Side-chain variants of an antibody Fv against a Phage-Barnase-EndoU-ColicinE5/D-RelE like nuclease 2 domain-containing protein

The starting design is an antibody Fv that sits across the strands and adjoining loops of its target, a Phage-Barnase-EndoU-ColicinE5/D-RelE like nuclease 2 domain-containing protein. All structures and binding changes here are computational predictions, not observations.

Target: MELEEPVLKILRKKYQPSSFIETHCNRYDMAFKTDKEGDAIVLVLGRKDDTGHIKGERFTRRLRQMANGRIVKEYWEHKGKAS

Starting design: VH: EVQLVESGGGLVQPGGSLRLSCAASGFTFSSYAMNWVRQAPGKGLEWVGEIRFRNGKTTTHYAESVKGRFTISRDDSKNSLYLQMNSLKTEDTAVYYCARITDSYYWNENDDDNDDPWGQGTTVTVSS VL: DIVMTQTPLSLSVTPGQPASISCKSSQSDFEFLLEYLSNWVLQKPGQSPQRLIYEASNRASGVPDRFSGSGSGTDFTLKISRVEAEDVGVYYCMQLDSPYTFGQGTKLEIK

Predicted structure:
């Protein structure tokens, strides 16, 4: 499962450091955690249930590097369903 | 073989300064965030700080107990990590480890990401 | 700072018997993603620490399959299905939401 560009655009923004952010994108509810630099690092994407928890898929942000030390991309790795 | 080797520990008086080094080998050092972790005698592990390349620049973060006194730096051309310790206190007495601690940000296809090494440690004693 | 609370702090196990170590995070607002920010570390006697488990449940390279990790919400567990003499040492849980913090450690001994 790959994240769509509208979702990725939200995740690329800079946010309050070390924070929990809830928002939505199109038909999805989103929750993500930011690190000390204000960058999103983990995400759940789905739909809120009656308790306010998001039922959906979880992702972690990955920095992909080549063996020669060049940074080639950042991407989101799918980790499976939220429990 | 992935290795980290610390050096520069020793005995120093309170208020003094000391500089630790960590030599890395066997992985693409410039690709990873690097960390310092310490262990006071008979105590558990305490994270000291990190240095990483993020969003086009080098960034550092520190535990509150050392902020303003300790400075982490690196020289990627020498595969080396450094810890400058100033205004040392007796509570800074510990074994200091350099460590590669991989979080969800750092992944390298050609390195074994499951083999995050810690060094053997170097001892710092702050005593009158 | 996020506090990681380990129980028990000391564990004495007959060889071949199971062992279980619990860790609880003080972070409640973010609990559904905390497992991706959680590791287990082992420090054997006279040695430097080594990573055992990353992202709550994945074994690091070279870690025997008798070690397993699990976690949900703020609660994390390390299990050893059959303790061996080489498993002695101090086990730390660790959280990776900077500033990184460790649990107090659990000393595992053979009786």
């Amino acid at each position: 499962m790959e994240l769509e560009e509208p979702v990725l655009k939200i995740l690329r923004k800079k946010y309050q450091p070390s924070s929990f952010i809830e928002t939505h994108c199109n038909r999805y509810d989103m929750a993500f955690k930011t690190d000390k630099e204000g960058d999103a690092i983990v995400l759940v994407l789905g739909r809120k249930d009656d308790t306010g928890h998001i039922k959906g898929e979880r992702f972690t942000r990955r920095l992909r590097q080549m063996a020669n030390g060049r940074i080639v991309k950042e991407y989101w790795e799918h980790k499976g369903k939220a429990s | 073989e992935v290795q980290l080797v610390e050096s520069g520990g020793g005995l120093v008086q309170p208020g003094g300064s000391l500089r630790l080094s960590c030599a890395a080998s066997g992985f693409t050092f410039s690709s990873y965030a690097m960390n310092w972790v310490r262990q006071a005698p008979g105590k558990g592990l305490e994270w000291v700080g990190e240095i990483r390349f993020r969003n086009g620049k080098t960034t550092t973060h520190y535990a509150e107990s050392v902020k303003g006194r300790f400075t982490i730096s690196r020289d990627d051309s020498k595969n080396s990590l450094y810890l400058q310790m100033n205004s040392l206190k007796t509570e800074d007495t510990a074994v200091y480890y350099c460590a590669r601690i991989t979080d969800s940000y750092y992944w390298n296809e050609n390195d074994d990401d499951n083999d995050d090494p810690w060094g053997q440690g170097t001892t710092v004693t702050v005593s009158s | 700072d996020i506090v990681m609370t380990q129980t028990p702090l000391s564990l004495s196990v007959t060889p071949g018997q199971p062992a279980s170590i619990s860790c609880k995070s003080s972070q409640s607002d973010f609990e559904f993603l905390l497992e991706y920010l959680s590791n287990w570390v082992l420090q054997k006697p006279g040695q430097s620490p080594q990573r055992l488990i990353y992202e709550a449940s994945n074994r690091a390279s070279g870690v025997p399959d008798r070690f397993s990790g699990s976690g949900s919400g703020t609660d994390f567990t390390l299990k050893i299905s059959r303790v061996e003499a080489e498993d002695v040492g101090v086990y730390y849980c660790m959280q990776l939401d900077s500033p990184y913090t460790f649990g107090q450690g659990t000393k595992l001994e053979i009786k």

Binder residues are marked HC (heavy chain) or LC (light chain) and numbered sequentially along each chain, not by an antibody scheme. Unmarked residues belong to the target. In the third heavy loop, HC Y105 and HC W107 pair their backbones with the strand carrying L63 and Q65. HC R54, in the second heavy loop, forms salt bridges with D35 and D39. LC F30, LC F32 and LC L33 cover a hydrophobic patch that includes F20, V42 and V44, while acidic light-chain residues meet K33, R58 and K79. Each variant is compared with the working design, the best so far.

The predicted outcome of HC Y105L for engagement of the target is no change. Leucine keeps the tyrosine's contact with I41 and its backbone hydrogen bond to L63, so neither seems to need a ring. Elsewhere, HC T28 loses touch with A67 at no evident cost.

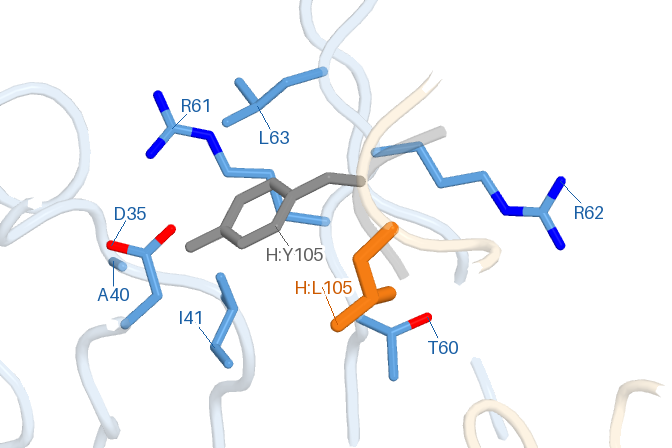
HC Y105L near I41 and L63, with the old side chain gray, the new one orange and target residues blue. Only one of the repeated predictions is pictured each time, with dashes for its possible hydrogen bonds; the description keeps to bonds found in a majority of the models.

With HC W107M installed, the Fv is expected to be an equivalent binder. Methionine still lies against R62 and Y75 and keeps the backbone bond to L63, but gives up the contact with R64 and the backbone bond to Q65. The bulk of tryptophan appears dispensable.

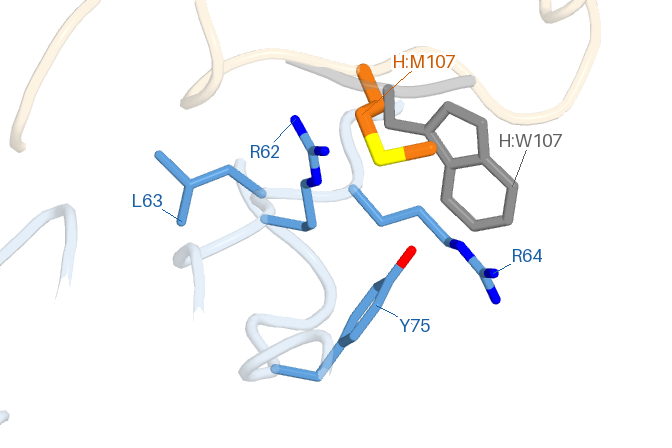
HC W107M beside R62, L63, R64 and Y75.

HC Y32N, in the first heavy loop, probably makes no real difference to predicted affinity. The tyrosine only grazes Q65 and the asparagine has no lasting contact, which suggests a peripheral position.

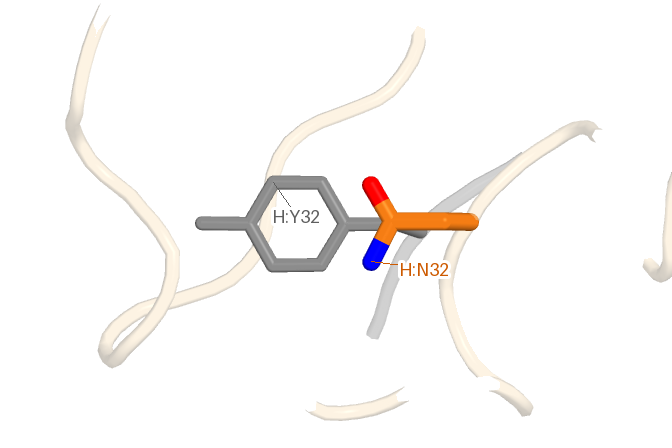
HC Y32N, with no target residue close enough to be drawn.

Modelled binding under HC S31E is preserved. A backbone hydrogen bond to Q65 gives way to packing against the same residue, and nearby HC T28 leaves A67. The added negative charge finds no salt-bridge partner.

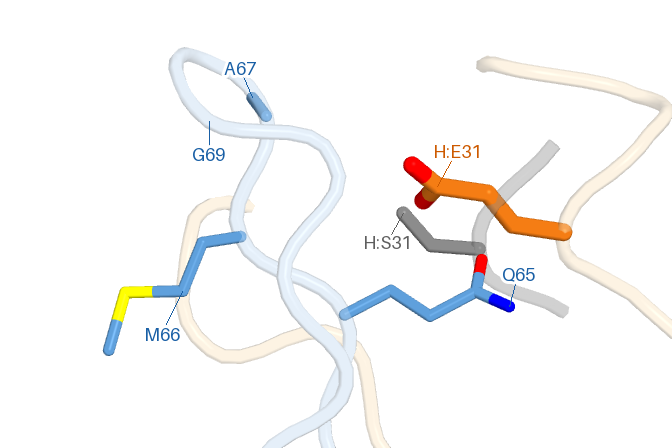
HC S31E near Q65, M66, A67 and G69.

HC W107Y brings no change in computed binding. Of the tryptophan's contacts, tyrosine retains only the packing against R62 and the backbone bond to L63. As with methionine, the contacts shed seem to have contributed little.

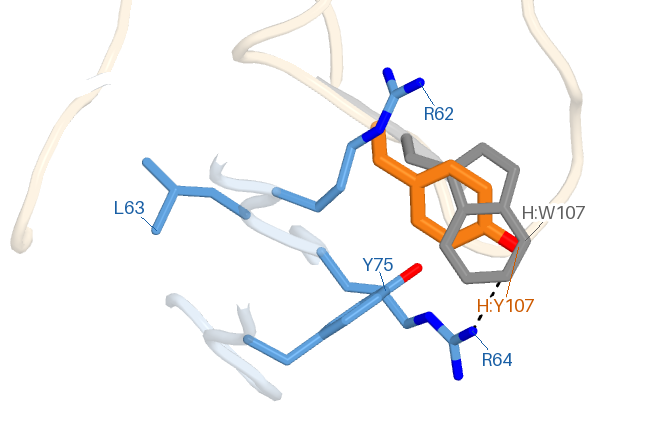
HC W107Y beside R62, L63, R64 and Y75.

Introducing HC F53I is predicted to raise binding, and this variant becomes the working design. The phenylalanine, in the second heavy loop, has no stable contact, whereas isoleucine rests against N68. HC S30 also gains hydrogen bonds to the backbone of N68 and G69, although HC R54 and HC N55 each lose a contact with D39. The smaller side chain may let this turn of the target settle closer to the heavy chain.

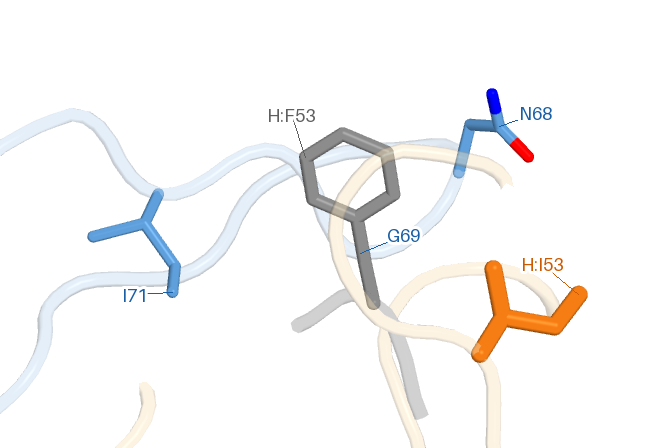
HC F53I near N68, G69 and I71.

The computed outcome of HC Y106I is an improvement, and the swap is carried forward. Tyrosine at this third-loop position touches only L63, while isoleucine reaches both L63 and Q65. HC R52 gains contact with K36 and a salt bridge to E37, and HC R54 gains a hydrogen bond to Q65, while the bridge from LC E55 to K79 is among the losses. A compact branched residue may fit the strand better and help seat the neighbouring loop.

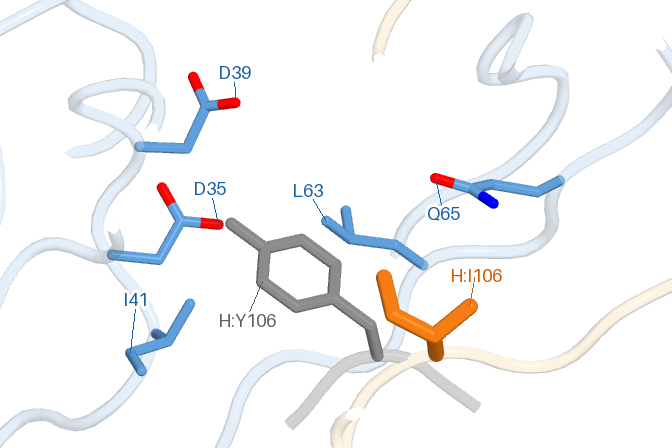
HC Y106I among D35, D39, I41, L63 and Q65.

With LC S98E installed, the Fv is predicted to bind about as well as the working design. Serine in the third light loop hardly reaches K36, while glutamate lies against it and forms a salt bridge. The cost of desolvating the charges, or the loss of contacts such as LC F32 with V42, may cancel the benefit.

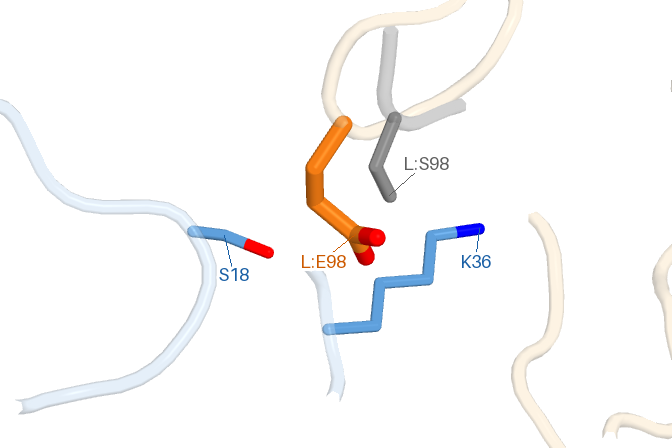
LC S98E near S18 and K36.

HC N55D likely makes no real difference to modelled affinity. Aspartate reproduces the asparagine's hydrogen bonds to the backbone of G69 and I71, so this second-loop site seems indifferent to the charge.

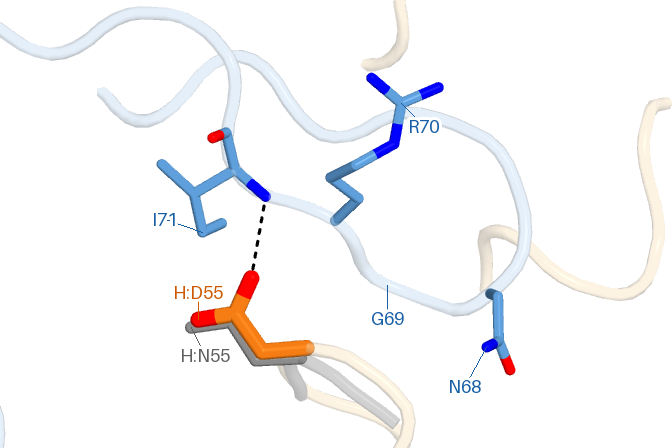
HC N55D beside N68, G69, R70 and I71.

Predicted binding under HC W107E is improved, and the swap joins the working design. Glutamate keeps the backbone bonds to L63 and Q65 and the contact with R64. It adds a salt bridge to R64, a hydrogen bond to Y75, and packing against R62 and Y75. Next to it, HC N108 gains a hydrogen bond to Q65 and HC E109 meets M66. Methionine and tyrosine made no difference here, albeit in an earlier background, which suggests that matching the charge of the two arginines matters more than size.

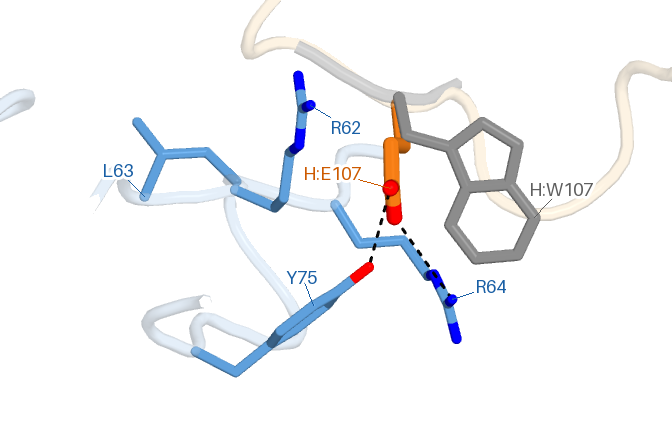
HC W107E beside R62, L63, R64 and Y75.

HC S104R gives a worse predicted binder and is set aside. Arginine keeps the serine's backbone bond to R62 and adds packing and a hydrogen bond with T60, but it brings a positive charge close to R62. Repulsion probably outweighs the new contacts. HC R54 also loses its bridge to E37, and HC E107 its packing with Y75.

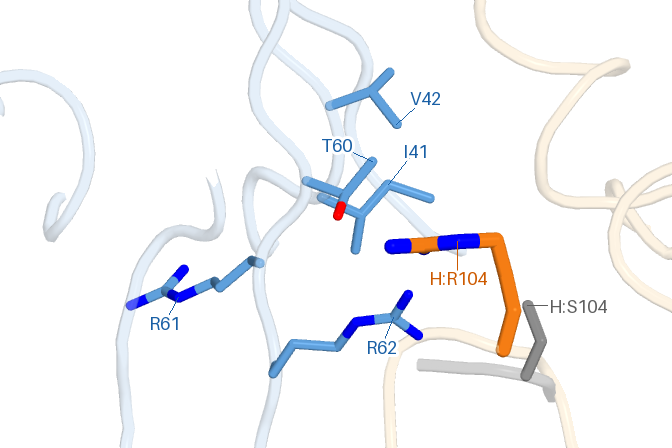
HC S104R near I41, V42, T60, R61 and R62.

Introducing HC I53N is expected to leave binding intact, and the working design keeps isoleucine. Asparagine rests against N68 as isoleucine does. Taken with the earlier replacement of phenylalanine, this suggests that modest size counts for more here than hydrophobicity.

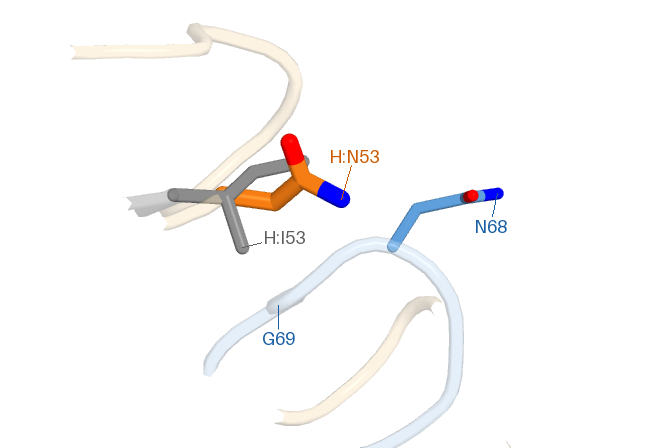
HC I53N beside N68 and G69.

The modelled outcome of LC E35W is no change. This first-loop residue trades a salt bridge with R58 for packing against R58 and K79, while LC F30 loses contact with A31, F32 and V42. An aromatic face laid along basic side chains may roughly repay those losses.

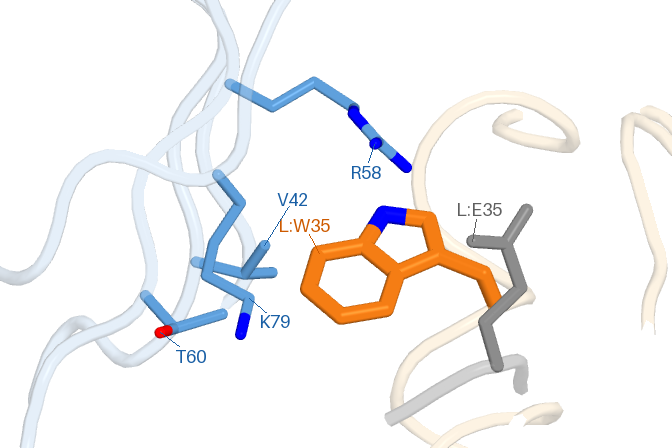
LC E35W among V42, R58, T60 and K79.

With HC Y105F installed, the Fv is predicted to be an inferior binder, so tyrosine stays. In the working design, the tyrosine hydrogen-bonds to D35 and lies against D35, I41 and L63. Phenylalanine keeps I41 and the backbone bond to L63, but loses D35 and shifts toward V42, T60 and R61. The hydroxyl seems to hold the ring in place. Leucine may have been tolerated earlier because the starting design had no such bond to D35 to lose.

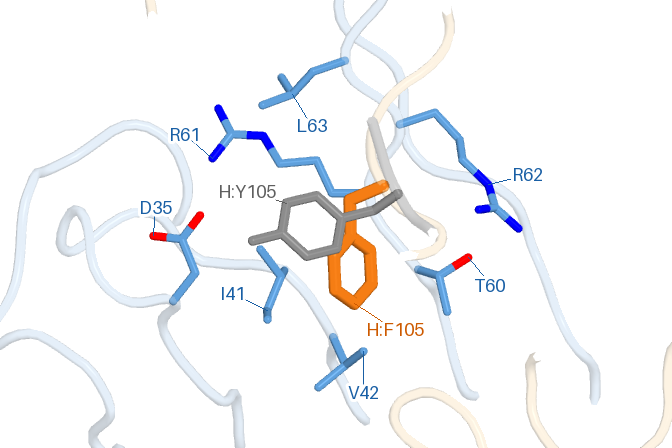
HC Y105F among D35, I41, V42, T60, R61 and L63.

HC R54S causes a large loss in predicted affinity and is not kept. The arginine bridges D35, E37 and D39 and lies against I71, whereas serine only brushes G69 and I71. HC R52 also loses its packing with K36, and HC Y105 with D35. The likely cause is the removal of a long cationic side chain that serves three acidic residues at once.

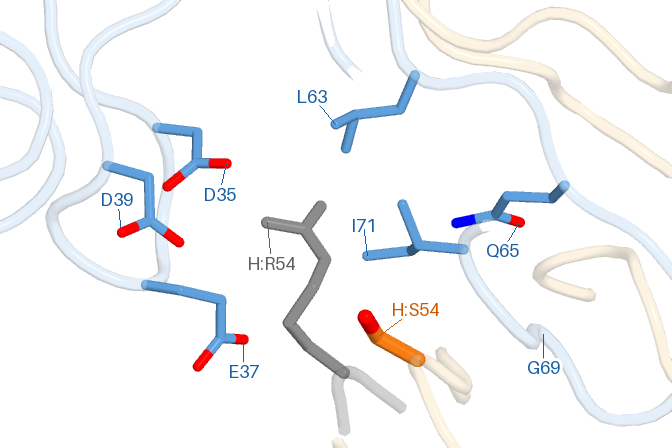
HC R54S near D35, E37, D39, G69 and I71.

Computed binding under HC N55D, now in a background containing HC E107, is again preserved. The hydrogen bonds to G69 and I71 persist, while packing against I71 and the bond from HC N108 to Q65 drop out with no apparent penalty. Asparagine is retained.

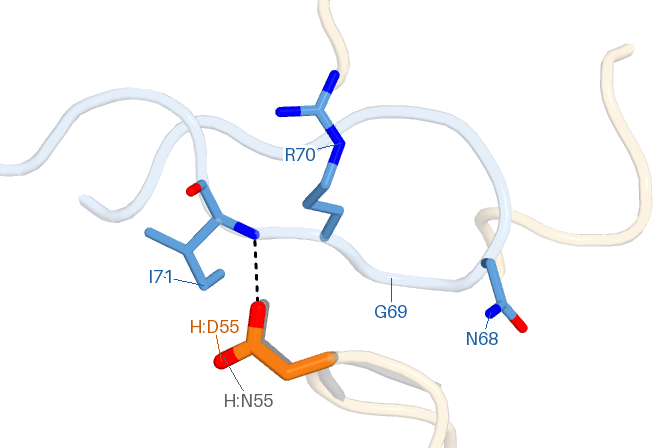
HC N55D beside N68, G69, R70 and I71.

The best design overall carries HC F53I, HC Y106I and HC W107E. It is predicted to bind far better than the starting design, and its interface is modelled with confidence.

Final design: VH: EVQLVESGGGLVQPGGSLRLSCAASGFTFSSYAMNWVRQAPGKGLEWVGEIRIRNGKTTTHYAESVKGRFTISRDDSKNSLYLQMNSLKTEDTAVYYCARITDSYIENENDDDNDDPWGQGTTVTVSS VL: DIVMTQTPLSLSVTPGQPASISCKSSQSDFEFLLEYLSNWVLQKPGQSPQRLIYEASNRASGVPDRFSGSGSGTDFTLKISRVEAEDVGVYYCMQLDSPYTFGQGTKLEIK

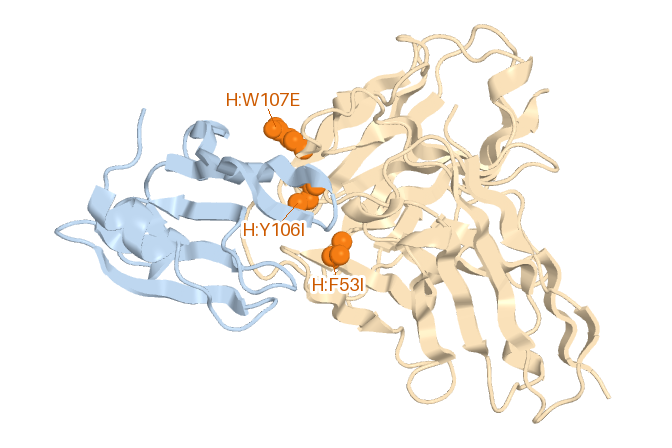
The final complex, with the target pale blue, the binder pale orange and the side chains changed by HC F53I, HC Y106I and HC W107E as orange spheres.

The predictions favor a binder whose third heavy loop pairs its backbone with the target strand from R62 to Q65. Along that loop, they favor tyrosine at HC 105 to bond with D35, a compact hydrophobic residue at HC 106 against L63 and Q65, and glutamate at HC 107 beside R62, R64 and Y75. In the second heavy loop, they favor arginine at HC 54 facing D35, E37 and D39, and a modestly sized residue at HC 53 against N68. The light chain covers the patch around V42 with LC F30, LC F32 and LC L33, though no variant tests these positions.

HC 31, HC 32, HC 55, LC 35 and LC 98 accept the swaps tried without predicted gain. The predictions argue against a bulky ring at HC 53, a positive charge at HC 104 next to R62, removal of the HC 105 hydroxyl once it reaches D35 and, most strongly, loss of the arginine at HC 54.